Redesigning a minibinder against HERV-H LTR-associating protein 2

The surface this binder covers on HERV-H LTR-associating protein 2, from Esox lucius, has two parts: a face of strands and loops that mixes aromatic, aliphatic and charged side chains, and a largely hydrophobic helical patch.

Target sequence: MRCWCFIYVILLMELQVFSQEIVQGFLGENVILPCTYVEKLPDYTVFWRYKDEKTVYDINAGKPYLNKQDPQFINRTSFFPNEWQNGNFSLILTYLKASDSGVYSCALPAVDIIHSVELSVQVRPTSQTKADPKSNSSVSIGGNTVRLFLFLFIISSFLK

The starting binder, 85 residues forming two helices: SIISLLKLKMKLIKKEYKRELKKLDKLYKREVKEANEDKDASEEEAQESKNHSYNYAVHRHRMMKKSYEKQMMQVIKLIKIELNN

In silico complex, binder last:
Amino acid sequence: MRCWCFIYVILLMELQVFSQEIVQGFLGENVILPCTYVEKLPDYTVFWRYKDEKTVYDINAGKPYLNKQDPQFINRTSFFPNEWQNGNFSLILTYLKASDSGVYSCALPAVDIIHSVELSVQVRPTSQTKADPKSNSSVSIGGNTVRLFLFLFIISSFLK
Amino acid sequence: SIISLLKLKMKLIKKEYKRELKKLDKLYKREVKEANEDKDASEEEAQESKNHSYNYAVHRHRMMKKSYEKQMMQVIKLIKIELNN
Repeated sequence: MRCWCFIYVILLMELQVFSQEIVQGFLGENVILPCTYVEKLPDYTVFWRYKDEKTVYDINAGKPYLNKQDPQFINRTSFFPNEWQNGNFSLILTYLKASDSGVYSCALPAVDIIHSVELSVQVRPTSQTKADPKSNSSVSIGGNTVRLFLFLFIISSFLK
Repeated sequence: SIISLLKLKMKLIKKEYKRELKKLDKLYKREVKEANEDKDASEEEAQESKNHSYNYAVHRHRMMKKSYEKQMMQVIKLIKIELNN
């Protein structure tokens, strides 16, 4: 069956596209939005954006540039500057609000990389009736898996 | 039918690329307009703001173009394999 080779290659293409990290946070608490690169950057320029539009926190050649910071994030953002030499440009977002949920991107122009992170802000349970989400096993059963199934279904329909 | 599916995928990749570029252009133009209309900013501050907006737009466009070209090349490679089959 010649279709198996094409299906396999198409699956590999979709897997490469669907690696998006999901971070869980709780209302009123703090969260770290990860952005790391394995090597030392030649230039510490970083663009942190919310929904690819609103400025969360920008760094211009090692200096904060907050003139365009969206009011949603004022006084609620910080970094680990000691970690920049290690390629760690992770962002701390404090006092989480429900409106903070969504996709954040960390653009590193010196190395032509953009990391995407989805933040899900939930209410921390006050009773013991809700199971502890232990996990990192909230492993992307959501959007990525559904898109992969829909794509496979469409491909299968065309091959038949 | 496989060729038709791959051609459809190419059209979808191109549509998404054009849509994202349009969004980026709108953002850039809005930020330039806001910088020009900021009464509290000096001329130097307004120019710095526009330069910053330009730098982001250029980087995002470069990344979108790289992603588009990678996706298109992958589909073209599959079309060539199918035509040689």

All structures and binding effects here are computed estimates that only experiments could confirm. Each design makes its swaps in the working design, the best binder so far, and is compared with it.

Problem: Is the binder predicted to be worse with glutamine in place of His52, glutamate in place of Tyr56 and tyrosine in place of Glu82?

Solution: Yes, far worse. On the binder's second helix, His52 hydrogen-bonds to target Asp58, while Tyr56 rests against target Phe47 and Arg49. Glutamate may be a poor substitute for that ring, but the new complex cannot be placed reliably, and any of the swaps could contribute.

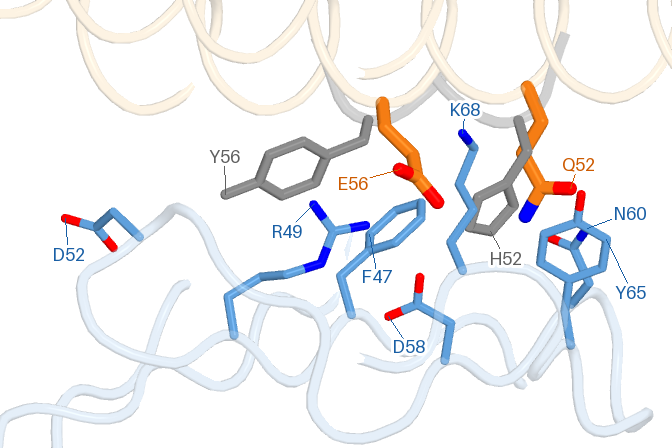
Glutamine in place of His52 and glutamate in place of Tyr56, overlaid on the earlier pose near target Phe47, Arg49 and Asp58, with old side chains gray, new ones orange and target residues blue. Each close-up shows one of several predicted models, with close polar atoms joined by dashes; the text counts only contacts that most of the models share.

Problem: Which way does predicted affinity move with arginine in place of Leu5, aspartate in place of Arg30 and alanine in place of Ser49?

Solution: Sharply downward, with no dependable pose. Originally, binder Leu5 touches target Phe158, binder Arg30 pairs with target Glu53, and binder Ser49 hydrogen-bonds to target Lys68. Charging a hydrophobic contact and reversing a salt bridge are both plausible costs.

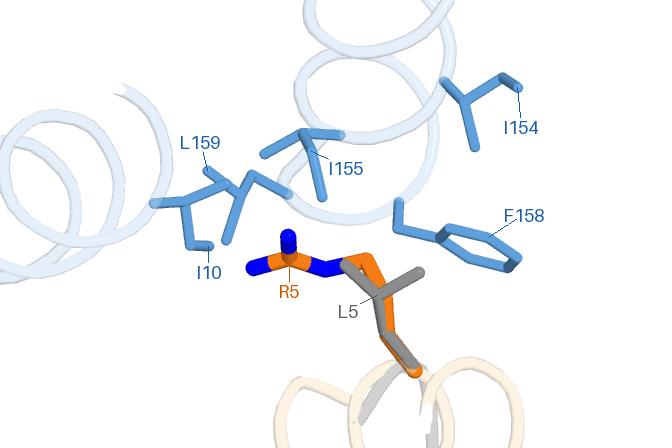
Arginine in place of Leu5, overlaid on the earlier pose near target Ile10 and Phe158.

Problem: Would skipping the design with glycine in place of Ile2 and lysine in place of Met63 mean missing a better predicted binder?

Solution: No, predicted binding falls steeply. Binder Ile2 only grazes the target, whereas Met63 lies against target Asp112 and Ile114. Lysine might suit the acid but not the isoleucine, and glycine may loosen the first helix; the new geometry is too uncertain to tell.

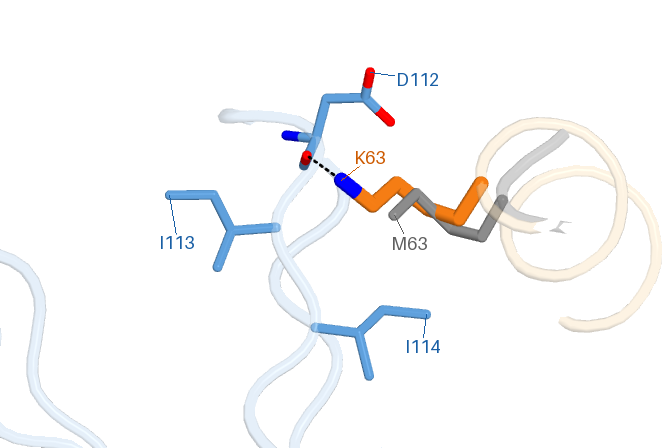
Lysine in place of Met63, beside target Asp112 and Ile114.

Problem: With histidine in place of Arg30, isoleucine in place of Glu31 and asparagine in place of Lys66, how does the binder compare?

Solution: It is predicted to bind far worse, and its placement is unresolved. Binder Arg30 and Lys66 normally form salt bridges with target Glu53 and Asp112, while Glu31 brushes target Lys68. Removing positive charges opposite those acids probably hurts.

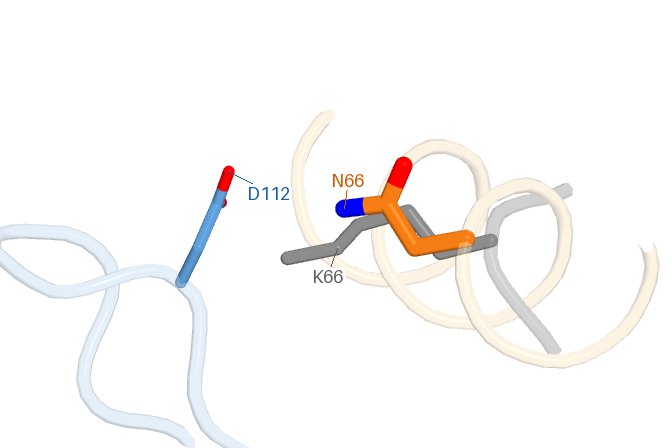
Asparagine in place of Lys66, beside target Asp112.

Problem: Should we expect weaker binding with serine in place of Ile2, valine in place of Leu27 and glutamate in place of Tyr56?

Solution: Yes, expect much weaker binding. No trustworthy pose emerges, but valine may fall short of target Glu53, which binder Leu27 touches. The ring against target Phe47 and Arg49 also disappears again, though not in isolation.

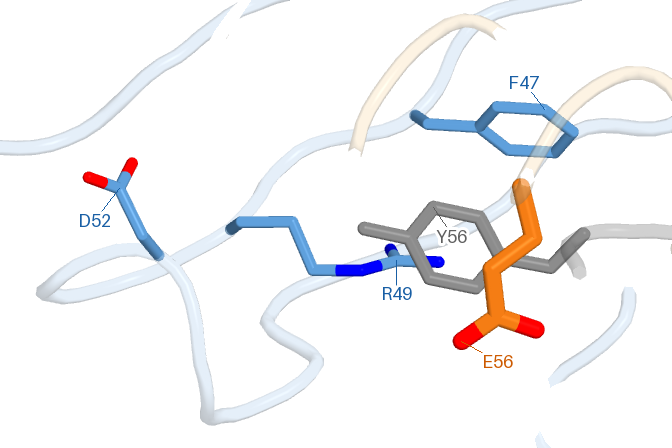
Glutamate in place of Tyr56, near target Phe47, Arg49 and Asp52.

Problem: Predict how affinity shifts with isoleucine in place of Val75.

Solution: Predicted affinity stays about the same. Binder Val75 just reaches target Met13, and isoleucine makes no lasting contact, suggesting a peripheral position. The starting binder remains the working design.

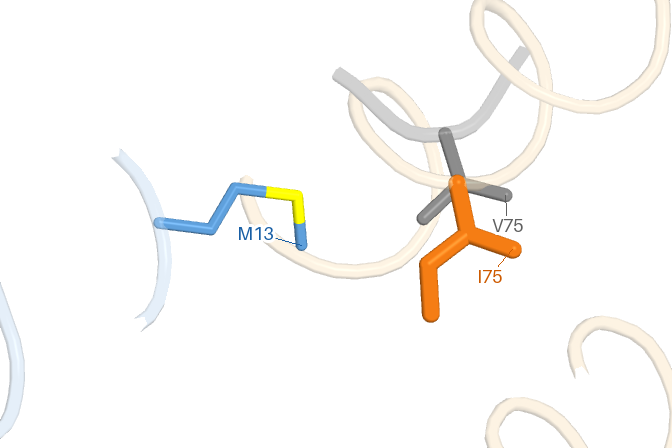
Isoleucine in place of Val75, near target Met13.

Problem: Would we miss a predicted gain by passing over alanine in place of Ser49, asparagine in place of His52 and isoleucine in place of Lys80?

Solution: No, computed binding declines. The swaps replace the binder side chains that hydrogen-bond to target Lys68 and Asp58, while binder Lys80 has no regular partner. Without a reliable new pose, the cause stays open.

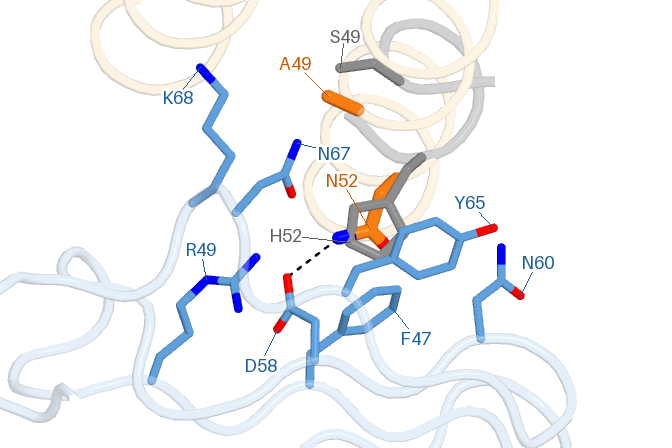
Alanine in place of Ser49 and asparagine in place of His52, near target Asp58, Tyr65 and Lys68.

Problem: How does the binder fare with alanine in place of Ser49, asparagine in place of His52 and methionine in place of Arg60?

Solution: It is predicted to bind better and becomes the working design. Binder Ala49 sits against target Lys68 and makes a backbone hydrogen bond with target Tyr65, while Asn52 hydrogen-bonds to target Asp58 and Lys68. Binder Met60 gives up a salt bridge to target Asp52 but stays against target Ile114, a natural partner for a nonpolar chain. Binder Glu31 also gains a salt bridge to target Lys68. The previous design shares the first two swaps, so the difference lies in gaining Met60, keeping Lys80, or both.

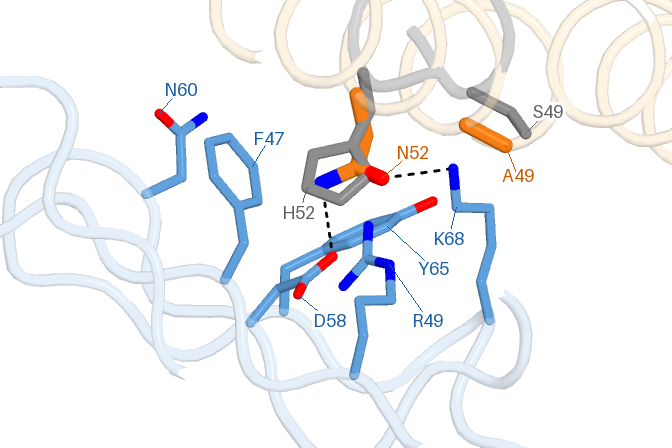
Alanine in place of Ser49 and asparagine in place of His52, beside target Phe47, Asp58, Tyr65 and Lys68.

Problem: Does modelled binding suffer with methionine in place of Leu5, glycine in place of Leu27 and glutamine in place of Leu78?

Solution: Yes, modelled binding suffers badly, leaving no credible pose. These binder leucines touch target Phe158, Glu53 and Val9, respectively. Glycine removes a side chain and may destabilize the helix, while glutamine brings polarity to a hydrophobic contact.

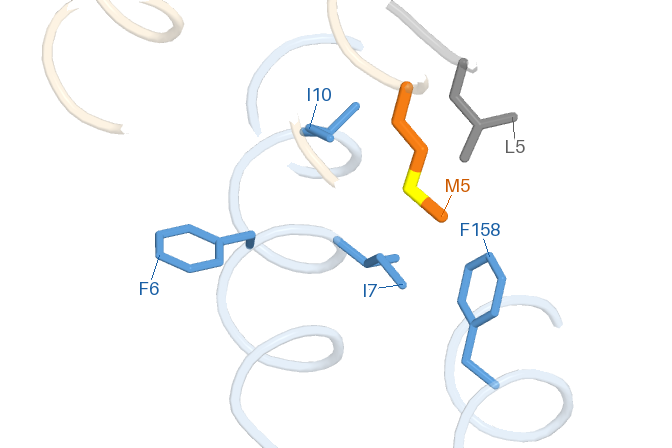
Methionine in place of Leu5, near target Phe6, Ile10 and Phe158.

Problem: Where does predicted affinity go with tyrosine in place of Ile2, arginine in place of Met63 and threonine in place of Leu78?

Solution: Far down. The original side chains meet target Phe6, Ile114 and Val9, respectively. Each replacement is more polar and differently shaped, which may spoil that packing, although the resulting arrangement is uncertain.

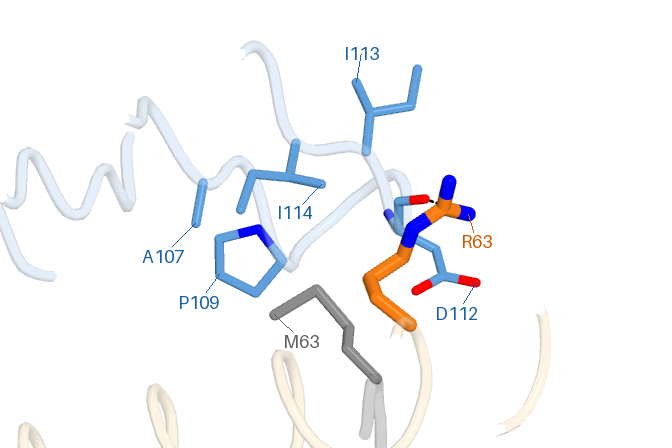
Arginine in place of Met63, near target Pro109, Asp112 and Ile114.

Problem: Would omitting the design with arginine in place of Met60 and aspartate in place of Glu82 cost us a better predicted binder?

Solution: No, it is predicted to be far worse. Binder Arg60 regains its salt bridge to target Asp52 but leaves target Ile114. Shortening binder Glu82 trades a salt bridge with target Arg2 for contact with target Phe6. Binder Asn52 also switches its hydrogen bond from target Asp58 to Asn60, suggesting a wider shift.

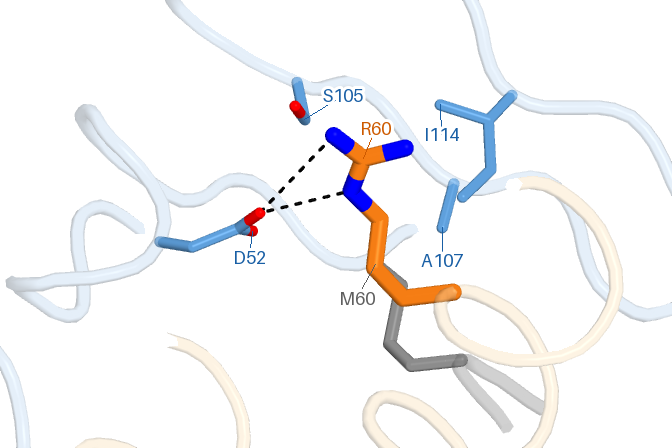
Arginine in place of Met60, near target Asp52, Ser105 and Ile114.

Problem: With only arginine in place of Met60, how does the binder compare with the working design?

Solution: Its predicted binding is worse, isolating an advantage for methionine. Arginine bridges to target Asp52 and still touches target Ile114, but hydrogen bonds vanish between binder Ala49 and target Tyr65, and between binder Asn52 and target Lys68. The salt bridge may come at the expense of fit farther along the helix.

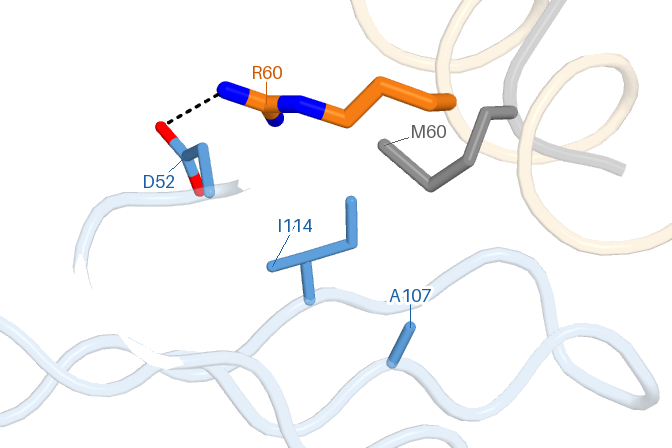
Arginine in place of Met60, beside target Asp52, Ala107 and Ile114.

Problem: Is predicted binding poorer with glutamine in place of Asn52?

Solution: No, the prediction improves, and this becomes the working design. Binder Gln52 keeps the hydrogen bond to target Asp58 and the packing against Tyr65 and Lys68, but hydrogen-bonds to target Asn60 instead of Lys68. Its extra methylene may position the amide better. The first design also carries Gln52, so its decline probably reflects the accompanying swaps or different surroundings.

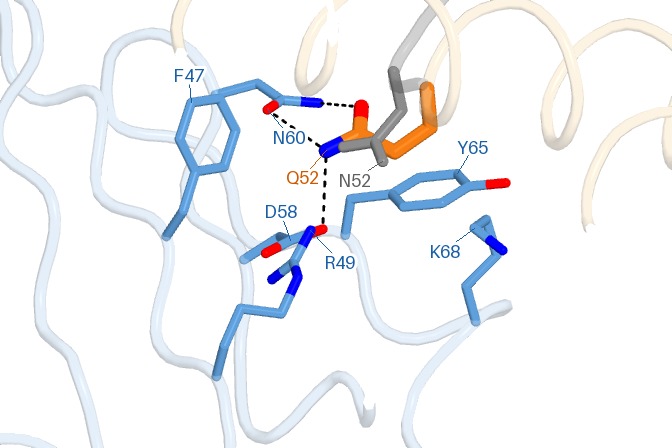
Glutamine in place of Asn52, among target Asp58, Asn60, Tyr65 and Lys68.

Problem: Predict the shift in affinity with tyrosine in place of Ile2, glutamate in place of Ser53 and glutamine in place of Tyr56.

Solution: Computed affinity drops steeply, and the pose becomes doubtful. Tyrosine may crowd target Phe6, which binder Ile2 touches, and glutamine offers target Phe47 no ring. Binder Ser53 lightly touches target Lys68, but any attraction glutamate adds there appears insufficient.

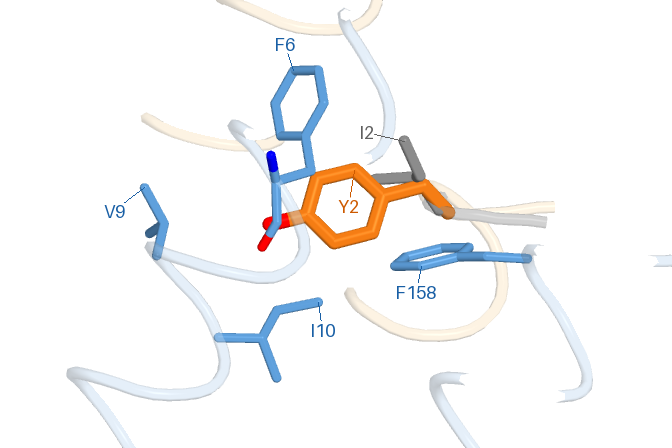
Tyrosine in place of Ile2, overlaid on the earlier pose near target Phe6 and Phe158.

Problem: Would leaving out phenylalanine in place of His59, together with aspartate in place of Glu82, mean missing a better predicted binder?

Solution: Yes, predicted binding improves, and both swaps are kept. Binder His59 touches target Phe47 and Pro109; phenylalanine also reaches target Ala107 and Ile114, a nonpolar patch that plausibly suits its ring. Binder Asp82 again exchanges the salt bridge to target Arg2 for contact with target Phe6. Elsewhere, target Asp52 loses both a like-charge encounter with binder Glu20 and a salt bridge with binder Lys23. Neither swap is tested alone, so the gain belongs to the pair.

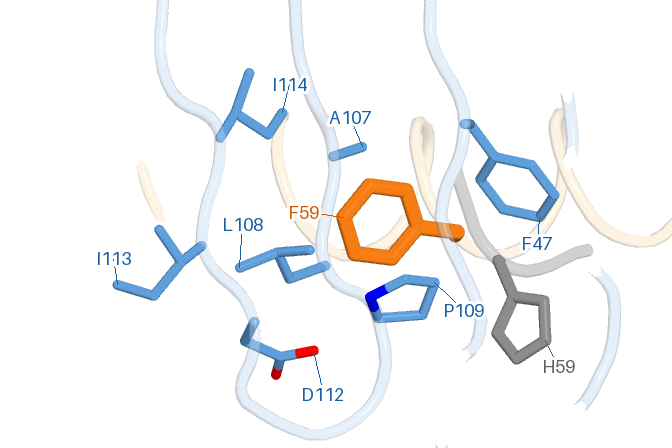
Phenylalanine in place of His59, among target Phe47, Ala107, Pro109 and Ile114.

This last design is the best overall, predicted to bind far better than the start. It carries Ala49, Gln52, Phe59, Met60 and Asp82.

Final sequence: SIISLLKLKMKLIKKEYKRELKKLDKLYKREVKEANEDKDASEEEAQEAKNQSYNYAVFMHRMMKKSYEKQMMQVIKLIKIDLNN

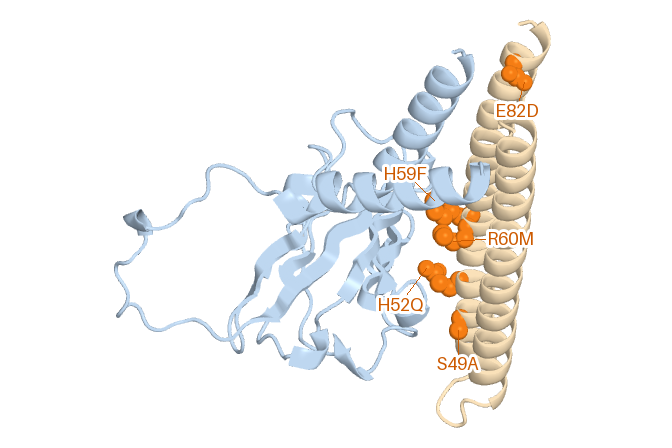
The final complex, with the target pale blue, the binder pale orange and side chains that differ from the start as orange spheres.

The predictions favor a second helix that lays hydrophobic side chains across the target's strands: binder Tyr56 and Phe59 against target Phe47, and binder Met60 and Met63 against target Ile114. Beside them, they favor a long, neutral amide at binder position 52, reaching target Asp58 and Asn60, with a small residue accommodated at 49. Single swaps support glutamine over asparagine at 52 and methionine over arginine at 60; the other preferences are inferred from contacts and combined swaps.

Around this core, the favored design matches charges, with binder Arg30 facing target Glu53, binder Glu31 facing target Lys68, and binder Arg62 and Lys66 facing target Asp112. Aliphatic residues at binder positions 2, 5 and 78 cover the helical patch. The predictions discourage removing the ring at 56, putting positive charge at 60 or 63, stripping it from 30 and 66, and making those aliphatic contacts polar.